Our target is the bacterial small ribosomal subunit protein bS20: MPHHKAYKKSMRKDARARQENRAYRSQMRSIVRKVRESRTQAEGQEVLRQAVSILDHLASKGVIHRNNASNHKSKLSQYVAKLPA

Our starting binder is an antibody Fv: VH: EVQLQESGPSLVKPSQTLSLTCSVTGDSVSNEAWSWIRKFPGNKLEYMGYILHGGVTGYHPSLKSRISITRDTSKNQYYLQLNSVTTEDTATYYCARGSLEYWGQGTSVTVSS VL: DIVLTQSPATLSVTPGDSVSLSCRASQSVSKYLHWYQQKSHESPRLLIKYASQLASGIPSRFSGSGSGTDFTLSINSVETEDFGMYFCQQGSSPPLTFGGGTKLEIK

Predicted structure:
């Protein structure tokens, strides 16, 4: 039955989307933690470059809003600027 | 304007613990990284260590077994403790903000019997 | 540890001369090299950050250049208030380290 197949496909799509969103949020938390664990501006700037790349990627996929990505980038950049030079 | 001032003893006996205080005005010790640097006779500078705004510390490896940097956010102060001092710890001690744009005046410490 | 070697150890000049001070790192520190001035009985003063950026309030006769392992602090037309010690400092890799200094003195 076509209706039954469409319903089952929608259920699997929703489950996959939930799993992907959990993975993306975990990736974002991990890179934010790495920035906050940086001990010098040099280390922090290297990790920040990676964090910016991840945040931009997540925004481009629509996982997070572009304003959310910009806010995180700004806060992380300010944090790195306060580390030992 | 950010200002830092060191305080503590000018003379410490060998094997004792050197304890110094940095009093900060114009900024919060919880918002920045804060450092201790010392200058030996002969004009050699050593970056002793720092405390980050989250409270995590980093120390020079040669001092790691004897150094402690702590803070008291309610007093807006941070501290240096250096255990088991010898005459080789005789130096002028500076507190500084982690970006090293702001330094205290320095305090001279002599380790002698 | 990254060793910073400053040369010369002492540089004797007349006011009005232009000078260059060298700092060489034992391994790359990228741009994370800073310069400080310390006059007698004073605390160090930040002059140059990130190899070439003039710190706030520092006269334009000071400039910095270099990247990686070789760095230069230049003073165009030395003034009498410029005599004192000059230190480089690397922020690239812990432990953070200072150079041995160059003394700039009046000839």

The site joins two stretches of the target. One runs from the loop residues Ser38 to Thr40 into a helix carrying Gln41, Ala42 and Gln45. The other runs from helical Tyr79 and Lys82 into the tail of Leu83, Pro84 and Ala85. The heavy chain (HC) mainly meets this second stretch, while the light chain (LC) meets the first and also hydrogen-bonds to Ala85.

Binder residues carry HC or LC, and unlabelled residues are the target's. Numbering is sequential along each chain. Nothing here is measured: every structure and outcome is a prediction. We compare each design with the reference, the best so far, beginning with the starting binder.

## Design 1: HC 53 and 99

After HC His53→Phe and HC Ser99→Thr, the predicted affinity is higher. In CDR-H2, the new ring rests against Tyr79, just as histidine does. In CDR-H3, serine only grazes Ala85, whereas threonine lies against Lys82. Both mutations add nonpolar surface, which may help, though we cannot divide the credit. This becomes the reference.

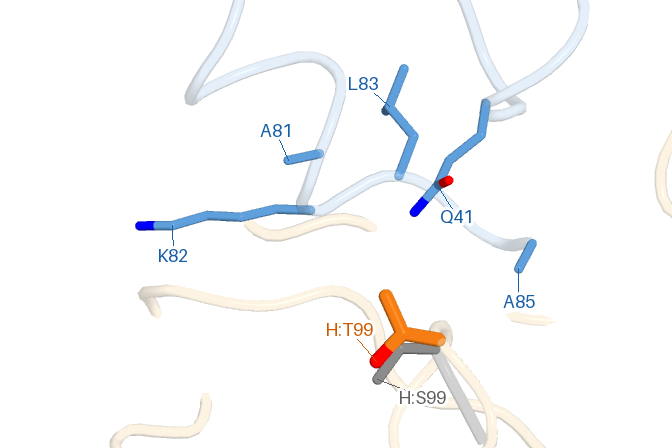
HC Ser99→Thr beside Lys82 and Ala85, with the old side chain gray, the new one orange and target residues blue. Only one of the repeated predictions is pictured each time, with dashes for its possible hydrogen bonds; the description keeps to bonds found in a majority of the models.

## Design 2: HC 32 and 99

With HC Glu32→Trp and HC Thr99→Tyr, the binder is expected to bind less tightly. Tryptophan keeps the CDR-H1 contact with Lys82, and tyrosine trades Lys82 for Ala85. HC Ala33 even regains a backbone hydrogen bond with Lys82. The contacts offer no clear explanation, although losing a negative charge beside lysine could matter. We keep design 1.

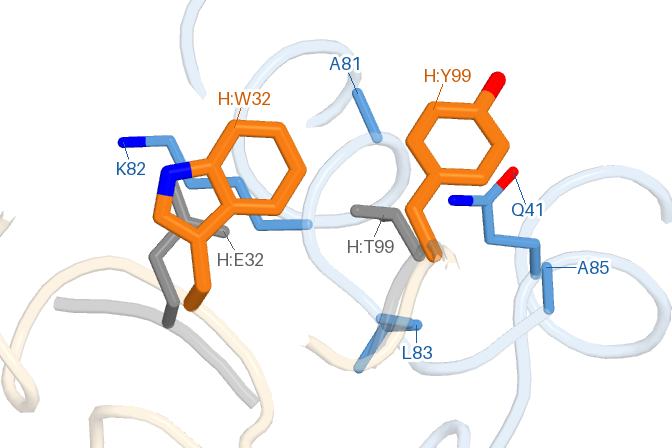
HC Thr99→Tyr and HC Glu32→Trp, with Ala81, Lys82 and Ala85.

## Design 3: HC 98, LC 93 and 94

If we test HC Gly98→Ala, LC Ser93→Phe and LC Pro94→Met, the prediction puts them ahead of the reference. Alanine preserves the backbone hydrogen bond with Ala85 and adds a methyl against Pro84. In CDR-L3, methionine settles against Thr40 and Pro84, where proline only brushes Thr40. LC 93 has no lasting contact either way.

Elsewhere, the HC Asn31 backbone gains a hydrogen bond to Lys82, while HC Ala33 loses its packing on Pro84 and LC His34 its packing on Ala85. Better enclosure of Pro84 plausibly explains the gain. All three mutations go forward.

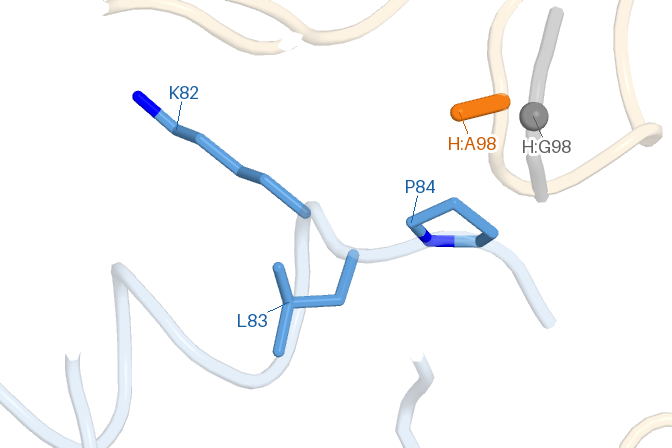
HC Gly98→Ala, with Lys82, Leu83 and Pro84.

## Design 4: HC 53 and 99

Applied to this binder, HC Phe53→Ile and HC Thr99→Gln are predicted to benefit binding. Isoleucine covers Tyr79 and Lys82 as phenylalanine does, so that contact needs no ring. Glutamine keeps threonine's contact with Lys82, extends to Ala85, and hydrogen-bonds to the backbone of Lys82 and Leu83. Where a helix ends, backbone groups lack their usual partners, and a long amide can supply one. That is the likely gain, although the mutations come together. This is our new reference.

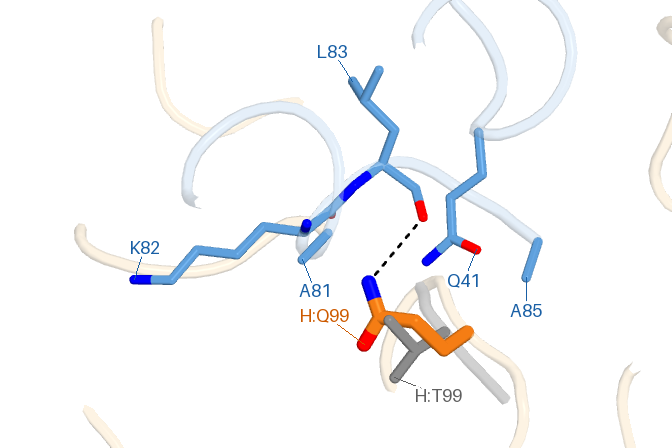
HC Thr99→Gln, with Lys82, Leu83 and Ala85.

## Design 5: LC 32, 92 and 96

Should the binder carry LC Tyr32→Asn, LC Ser92→Gly and LC Leu96→Val, its predicted affinity falls. The CDR-L1 tyrosine lies across Gln41 and Ala42, but asparagine hardly reaches Ala42. In CDR-L3, glycine and valine give up most of their predecessors' faint contacts. HC Gln99 also loses Ala85, and LC Met94 loses Arg39. These smaller side chains probably leave the interface underfilled, and we keep design 4.

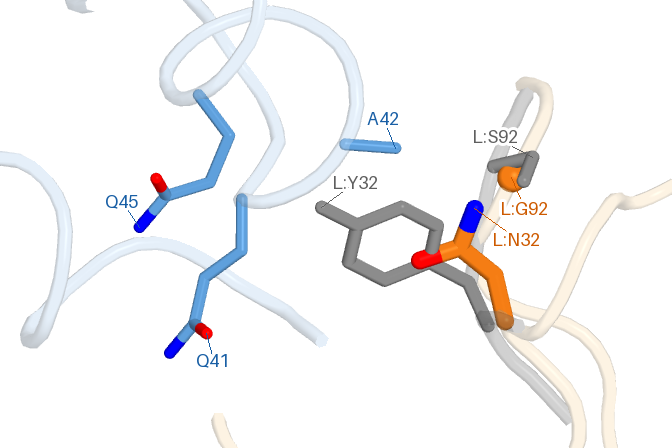
LC Tyr32→Asn and LC Ser92→Gly, with Gln41, Ala42 and Gln45.

## Design 6: HC 32 and LC 32

After HC Glu32→Phe and LC Tyr32→Arg, the predicted affinity is far lower. No reliable pose emerges, so we can reason only from the old contacts. We remove an acid beside Lys82 and a ring from Gln41 and Ala42, while adding positive charge against a basic protein. Any of these could contribute.

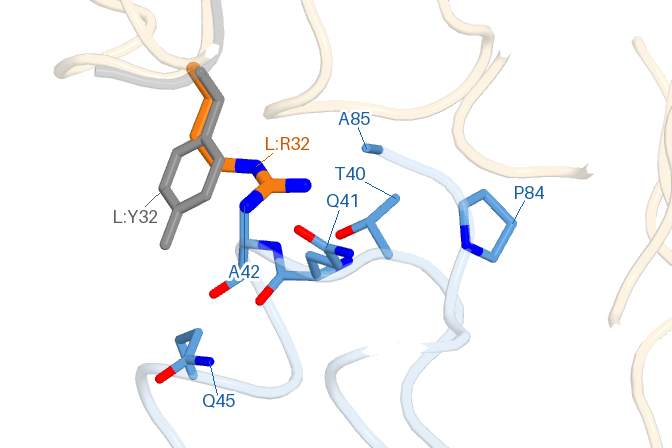
LC Tyr32→Arg, overlaid on the reference pose, with Gln41, Ala42 and Gln45.

## Design 7: LC 50 and 91

With LC Tyr50→Met and LC Gly91→Leu, the binder is expected to bind much less tightly. Methionine cannot replace the CDR-L2 tyrosine's hydrogen bond to Gln41. Leucine presses against Gln41 and Ala85, where glycine makes only glancing contact, and LC Tyr32 and LC Leu96 gain packing. But LC His34 loses its hydrogen bond to Ala85, HC Gln99 its packing there, and HC Tyr50 its contact with Arg39. The added packing apparently cannot repay these losses.

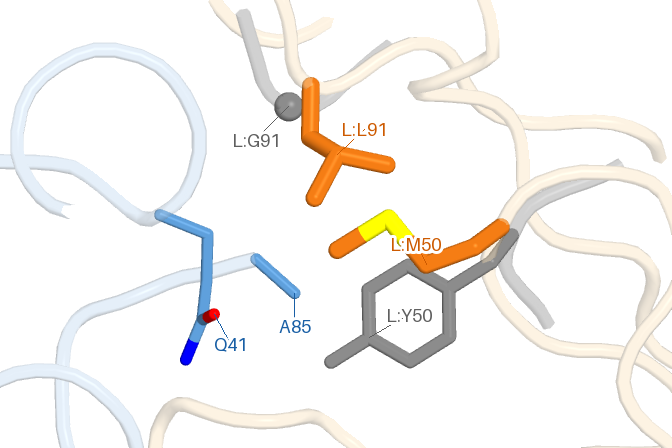
LC Gly91→Leu and LC Tyr50→Met, with Gln41 and Ala85.

## Design 8: HC 52 and 99

If we test HC Leu52→Asn and HC Gln99→Ser, they should come out behind the reference in predicted binding. Asparagine exchanges CDR-H2 packing on Leu83 and Pro84 for a hydrogen bond to Tyr79. Serine seems too short for glutamine's bonds to the target backbone and merely skims Ala85. The LC Ser92 backbone picks up a hydrogen bond to Thr40, but the new polar contacts do not appear to compensate.

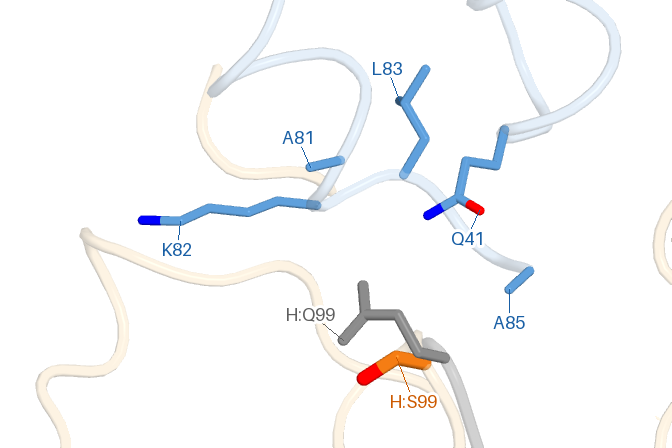
HC Gln99→Ser, with Lys82, Leu83 and Ala85.

## Design 9: HC 99 and LC 50

Applied to the reference, HC Gln99→Pro and LC Tyr50→Leu are predicted to be strongly detrimental. Proline still touches Lys82 but cannot donate hydrogen bonds, and leucine loses Gln41. Next door, HC Ala98 loses its backbone bond with Ala85, perhaps because proline constrains the loop. LC Met94 also comes away from Arg39 and Pro84, so both stretches of the site are affected.

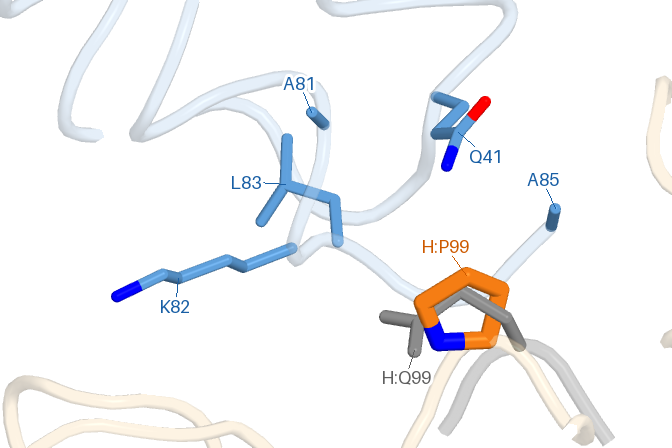
HC Gln99→Pro, with Lys82, Leu83 and Ala85.

## Design 10: HC 32 and 52

Should the binder carry HC Glu32→Ser and HC Leu52→Gln, its predicted affinity drops sharply. The pose changes: serine has no stable contact, and glutamine lies against Leu48 and Ser77. Giving up glutamate's contact with Lys82 and leucine's cover over Leu83 and Pro84 may leave too little to hold the original arrangement.

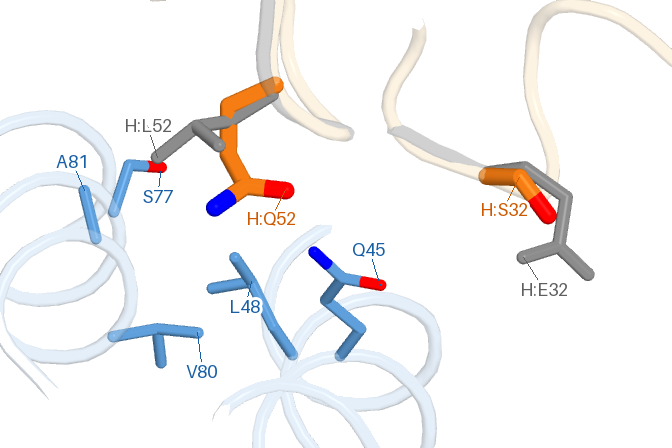
HC Leu52→Gln and HC Glu32→Ser, with the old binder overlaid on the new pose and Leu48 and Ser77 drawn.

## Design 11: HC 98, LC 92 and 96

After HC Ala98→Arg, LC Ser92→Asn and LC Leu96→Trp, the computed affinity is much lower. There is no dependable pose. In the reference, alanine sits against Pro84, serine just reaches Thr40 and Ala42, and leucine borders Pro84 and Ala85. Arginine and tryptophan may crowd the space that receives the tail.

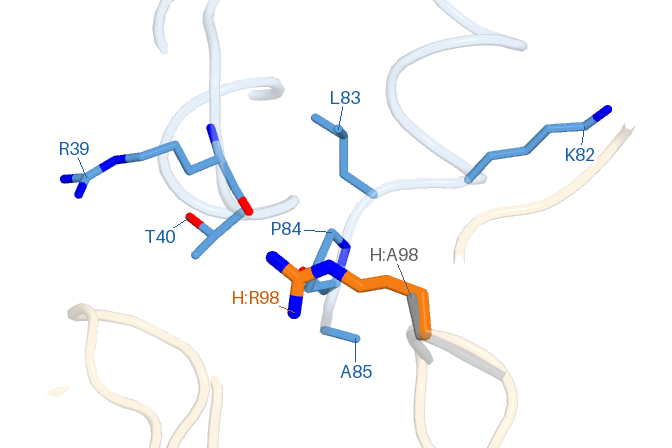
HC Ala98→Arg, overlaid on the reference pose, with Lys82, Pro84 and Ala85.

## Design 12: HC 32 and LC 96

With HC Glu32→Arg and LC Leu96→Phe, we expect far weaker binding. The binder adopts another pose, where arginine forms a salt bridge with Glu46 but also sits near the like charge of Arg49. Phenylalanine rests against Ala85, which leucine only grazes. Reversing the charge beside Lys82 could drive the move, though the larger ring may share responsibility.

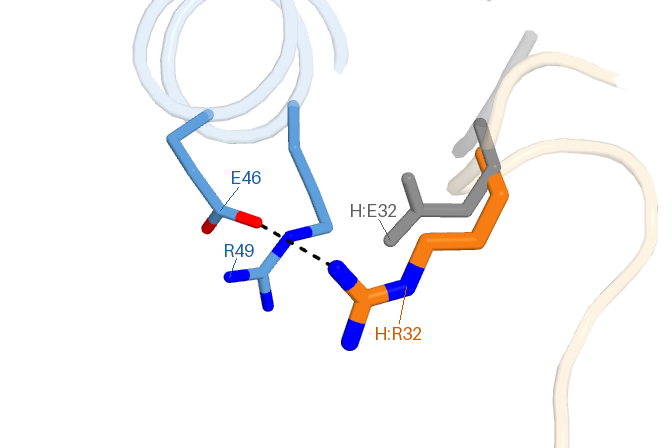
HC Glu32→Arg, with the old binder overlaid on the new pose and Glu46 and Arg49 drawn.

## Design 13: HC 31 and 53, LC 89

If we test HC Asn31→Asp, HC Ile53→Asp and LC Gln89→Leu, the prediction places them behind the reference. HC Asp31 retains the backbone bond to Lys82, and HC Asp53 swaps packing on Tyr79 and Lys82 for a salt bridge with that lysine. In CDR-L3, leucine forfeits glutamine's hydrogen bond to Ala85.

HC Gln99 gains a bond to Ala81 but loses Leu83 and Ala85, and HC Glu32 no longer rests on Lys82. The salt bridge seems not to offset the lost packing and looser hold on the tail.

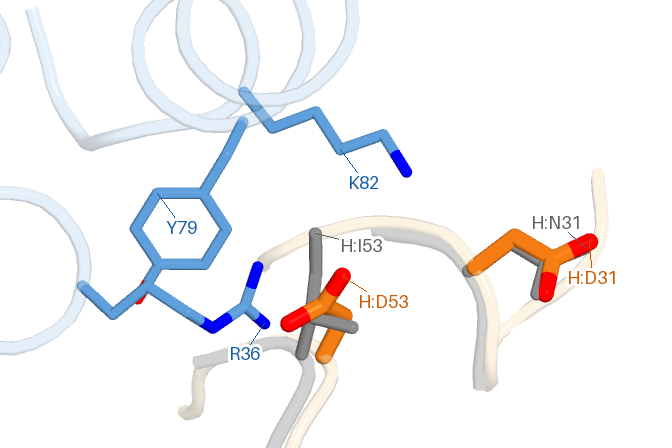
HC Ile53→Asp and HC Asn31→Asp, with Arg36, Tyr79 and Lys82.

## Design 14: HC 50 and 98

Applied to the reference, HC Tyr50→Glu and HC Ala98→Met are predicted to weaken binding. In CDR-H2, glutamate keeps the contact with Pro84 and turns packing on Arg39 into a salt bridge. Methionine, however, loses alanine's backbone bond with Ala85 and only brushes the tail, while HC Gln99 lets go of Leu83 and Ala85. The longer side chain may push CDR-H3 away, masking any benefit from the charge pair.

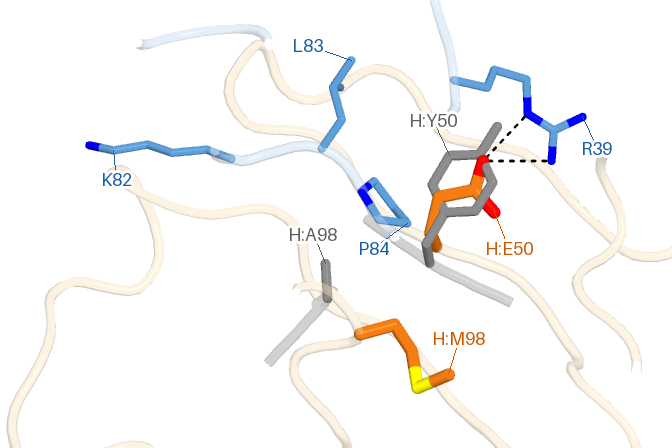
HC Ala98→Met and HC Tyr50→Glu, with Arg39, Leu83 and Pro84.

## Design 15: HC 52, LC 34 and 96

Should the binder carry HC Leu52→Val, LC His34→Asp and LC Leu96→Ile, its computed affinity falls steeply. We get no trustworthy pose. Valine shortens the side chain covering Leu83 and Pro84, aspartate replaces a CDR-L1 hydrogen-bond partner of Ala85, and isoleucine reshapes a light contact nearby. All three border the tail, and we cannot single one out.

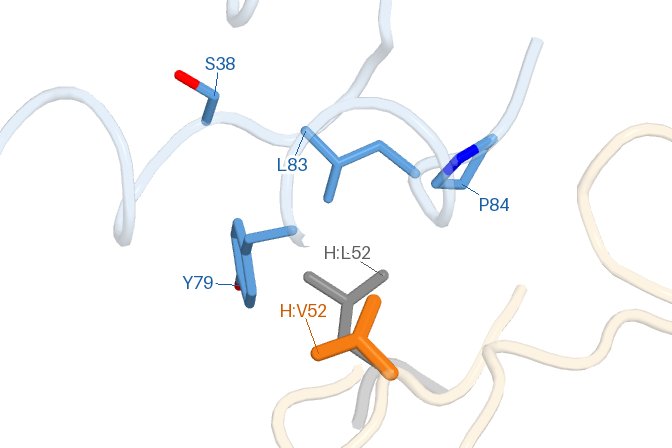
HC Leu52→Val, overlaid on the reference pose, with Tyr79, Leu83 and Pro84.

## Design 16: LC 32, 92 and 96

After LC Tyr32→Trp, LC Ser92→Asp and LC Leu96→Trp, the predicted affinity is far lower. The pose is again uncertain. The mutations put a larger ring and a charge where the reference meets Ala42, and another large ring beside the tail. Crowding is plausible, but we have no contacts to confirm it.

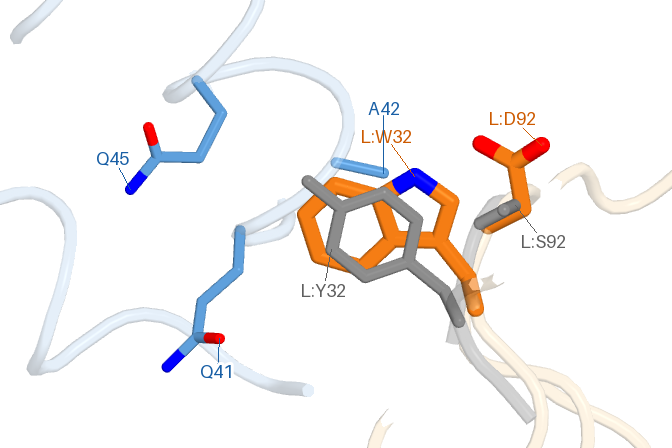
LC Tyr32→Trp and LC Ser92→Asp, overlaid on the reference pose, with Gln41, Ala42 and Gln45.

## Design 17: HC 99 and LC 96

With HC Gln99→Leu and LC Leu96→Trp, the binder is expected to bind far less tightly. No convincing pose is found. Leucine's side chain cannot make glutamine's hydrogen bonds to Lys82 and Leu83. Every design with LC Trp96 lacks a reliable pose, which makes it suspect, although it never appears alone.

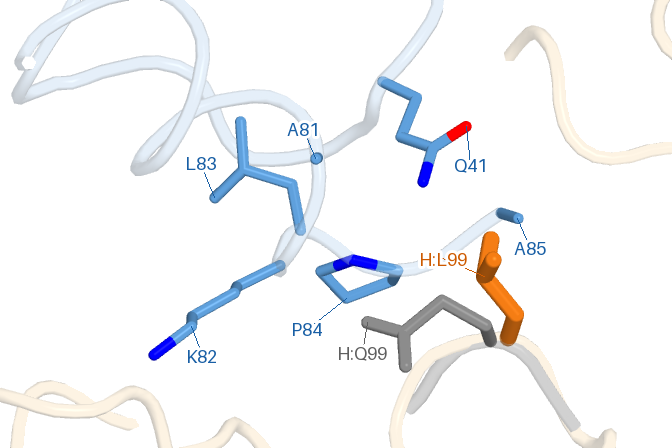
HC Gln99→Leu, overlaid on the reference pose, with Lys82, Leu83 and Ala85.

## Design 18: HC 98 and LC 91

If we test HC Ala98→Trp and LC Gly91→Trp, they should fall far behind the reference in predicted binding. The complex cannot be placed with confidence. Both original residues are tiny and adjoin Ala85, so the bulky rings probably take up room that the tail needs.

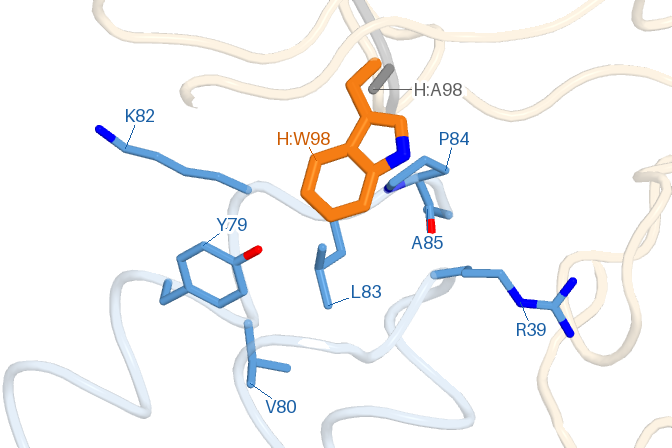
HC Ala98→Trp, overlaid on the reference pose, with Leu83, Pro84 and Ala85.

## What this target wants

The best binder overall is design 4: VH: EVQLQESGPSLVKPSQTLSLTCSVTGDSVSNEAWSWIRKFPGNKLEYMGYILIGGVTGYHPSLKSRISITRDTSKNQYYLQLNSVTTEDTATYYCARAQLEYWGQGTSVTVSS VL: DIVLTQSPATLSVTPGDSVSLSCRASQSVSKYLHWYQQKSHESPRLLIKYASQLASGIPSRFSGSGSGTDFTLSINSVETEDFGMYFCQQGSFMPLTFGGGTKLEIK

Relative to the start, it carries HC His53→Ile, HC Gly98→Ala, HC Ser99→Gln, LC Ser93→Phe and LC Pro94→Met. Its predicted binding is far better, and its interface is modelled with confidence.

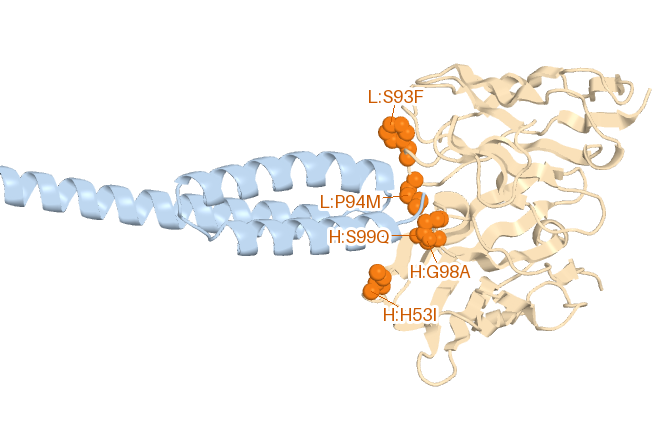
The final complex, with the target pale blue, the binder pale orange and side chains that differ from the start as orange spheres.

Because the mutations always come in groups, our preferences for single positions are inferences. Above all, the predictions favor a close hold on the target's tail. Its backbone wants hydrogen-bond partners: glutamine at HC 99 for Lys82 and Leu83, and LC His34, LC Gln89 and the HC Ala98 backbone for Ala85. Pro84 wants nonpolar cover from HC Tyr50, HC Leu52, HC Ala98 and LC Met94.

Around that core, the predictions favor a hydrophobic side chain at HC 53 against Tyr79, glutamate at HC 32 beside Lys82, and tyrosines at LC 32 and LC 50, one to lie across Gln41 and Ala42 and the other to hydrogen-bond to Gln41. They disfavor anything bulky at HC 98 or LC 91, aromatic rings at LC 96, polar replacements at HC 52, and salt bridges that come at the cost of the hold on the tail.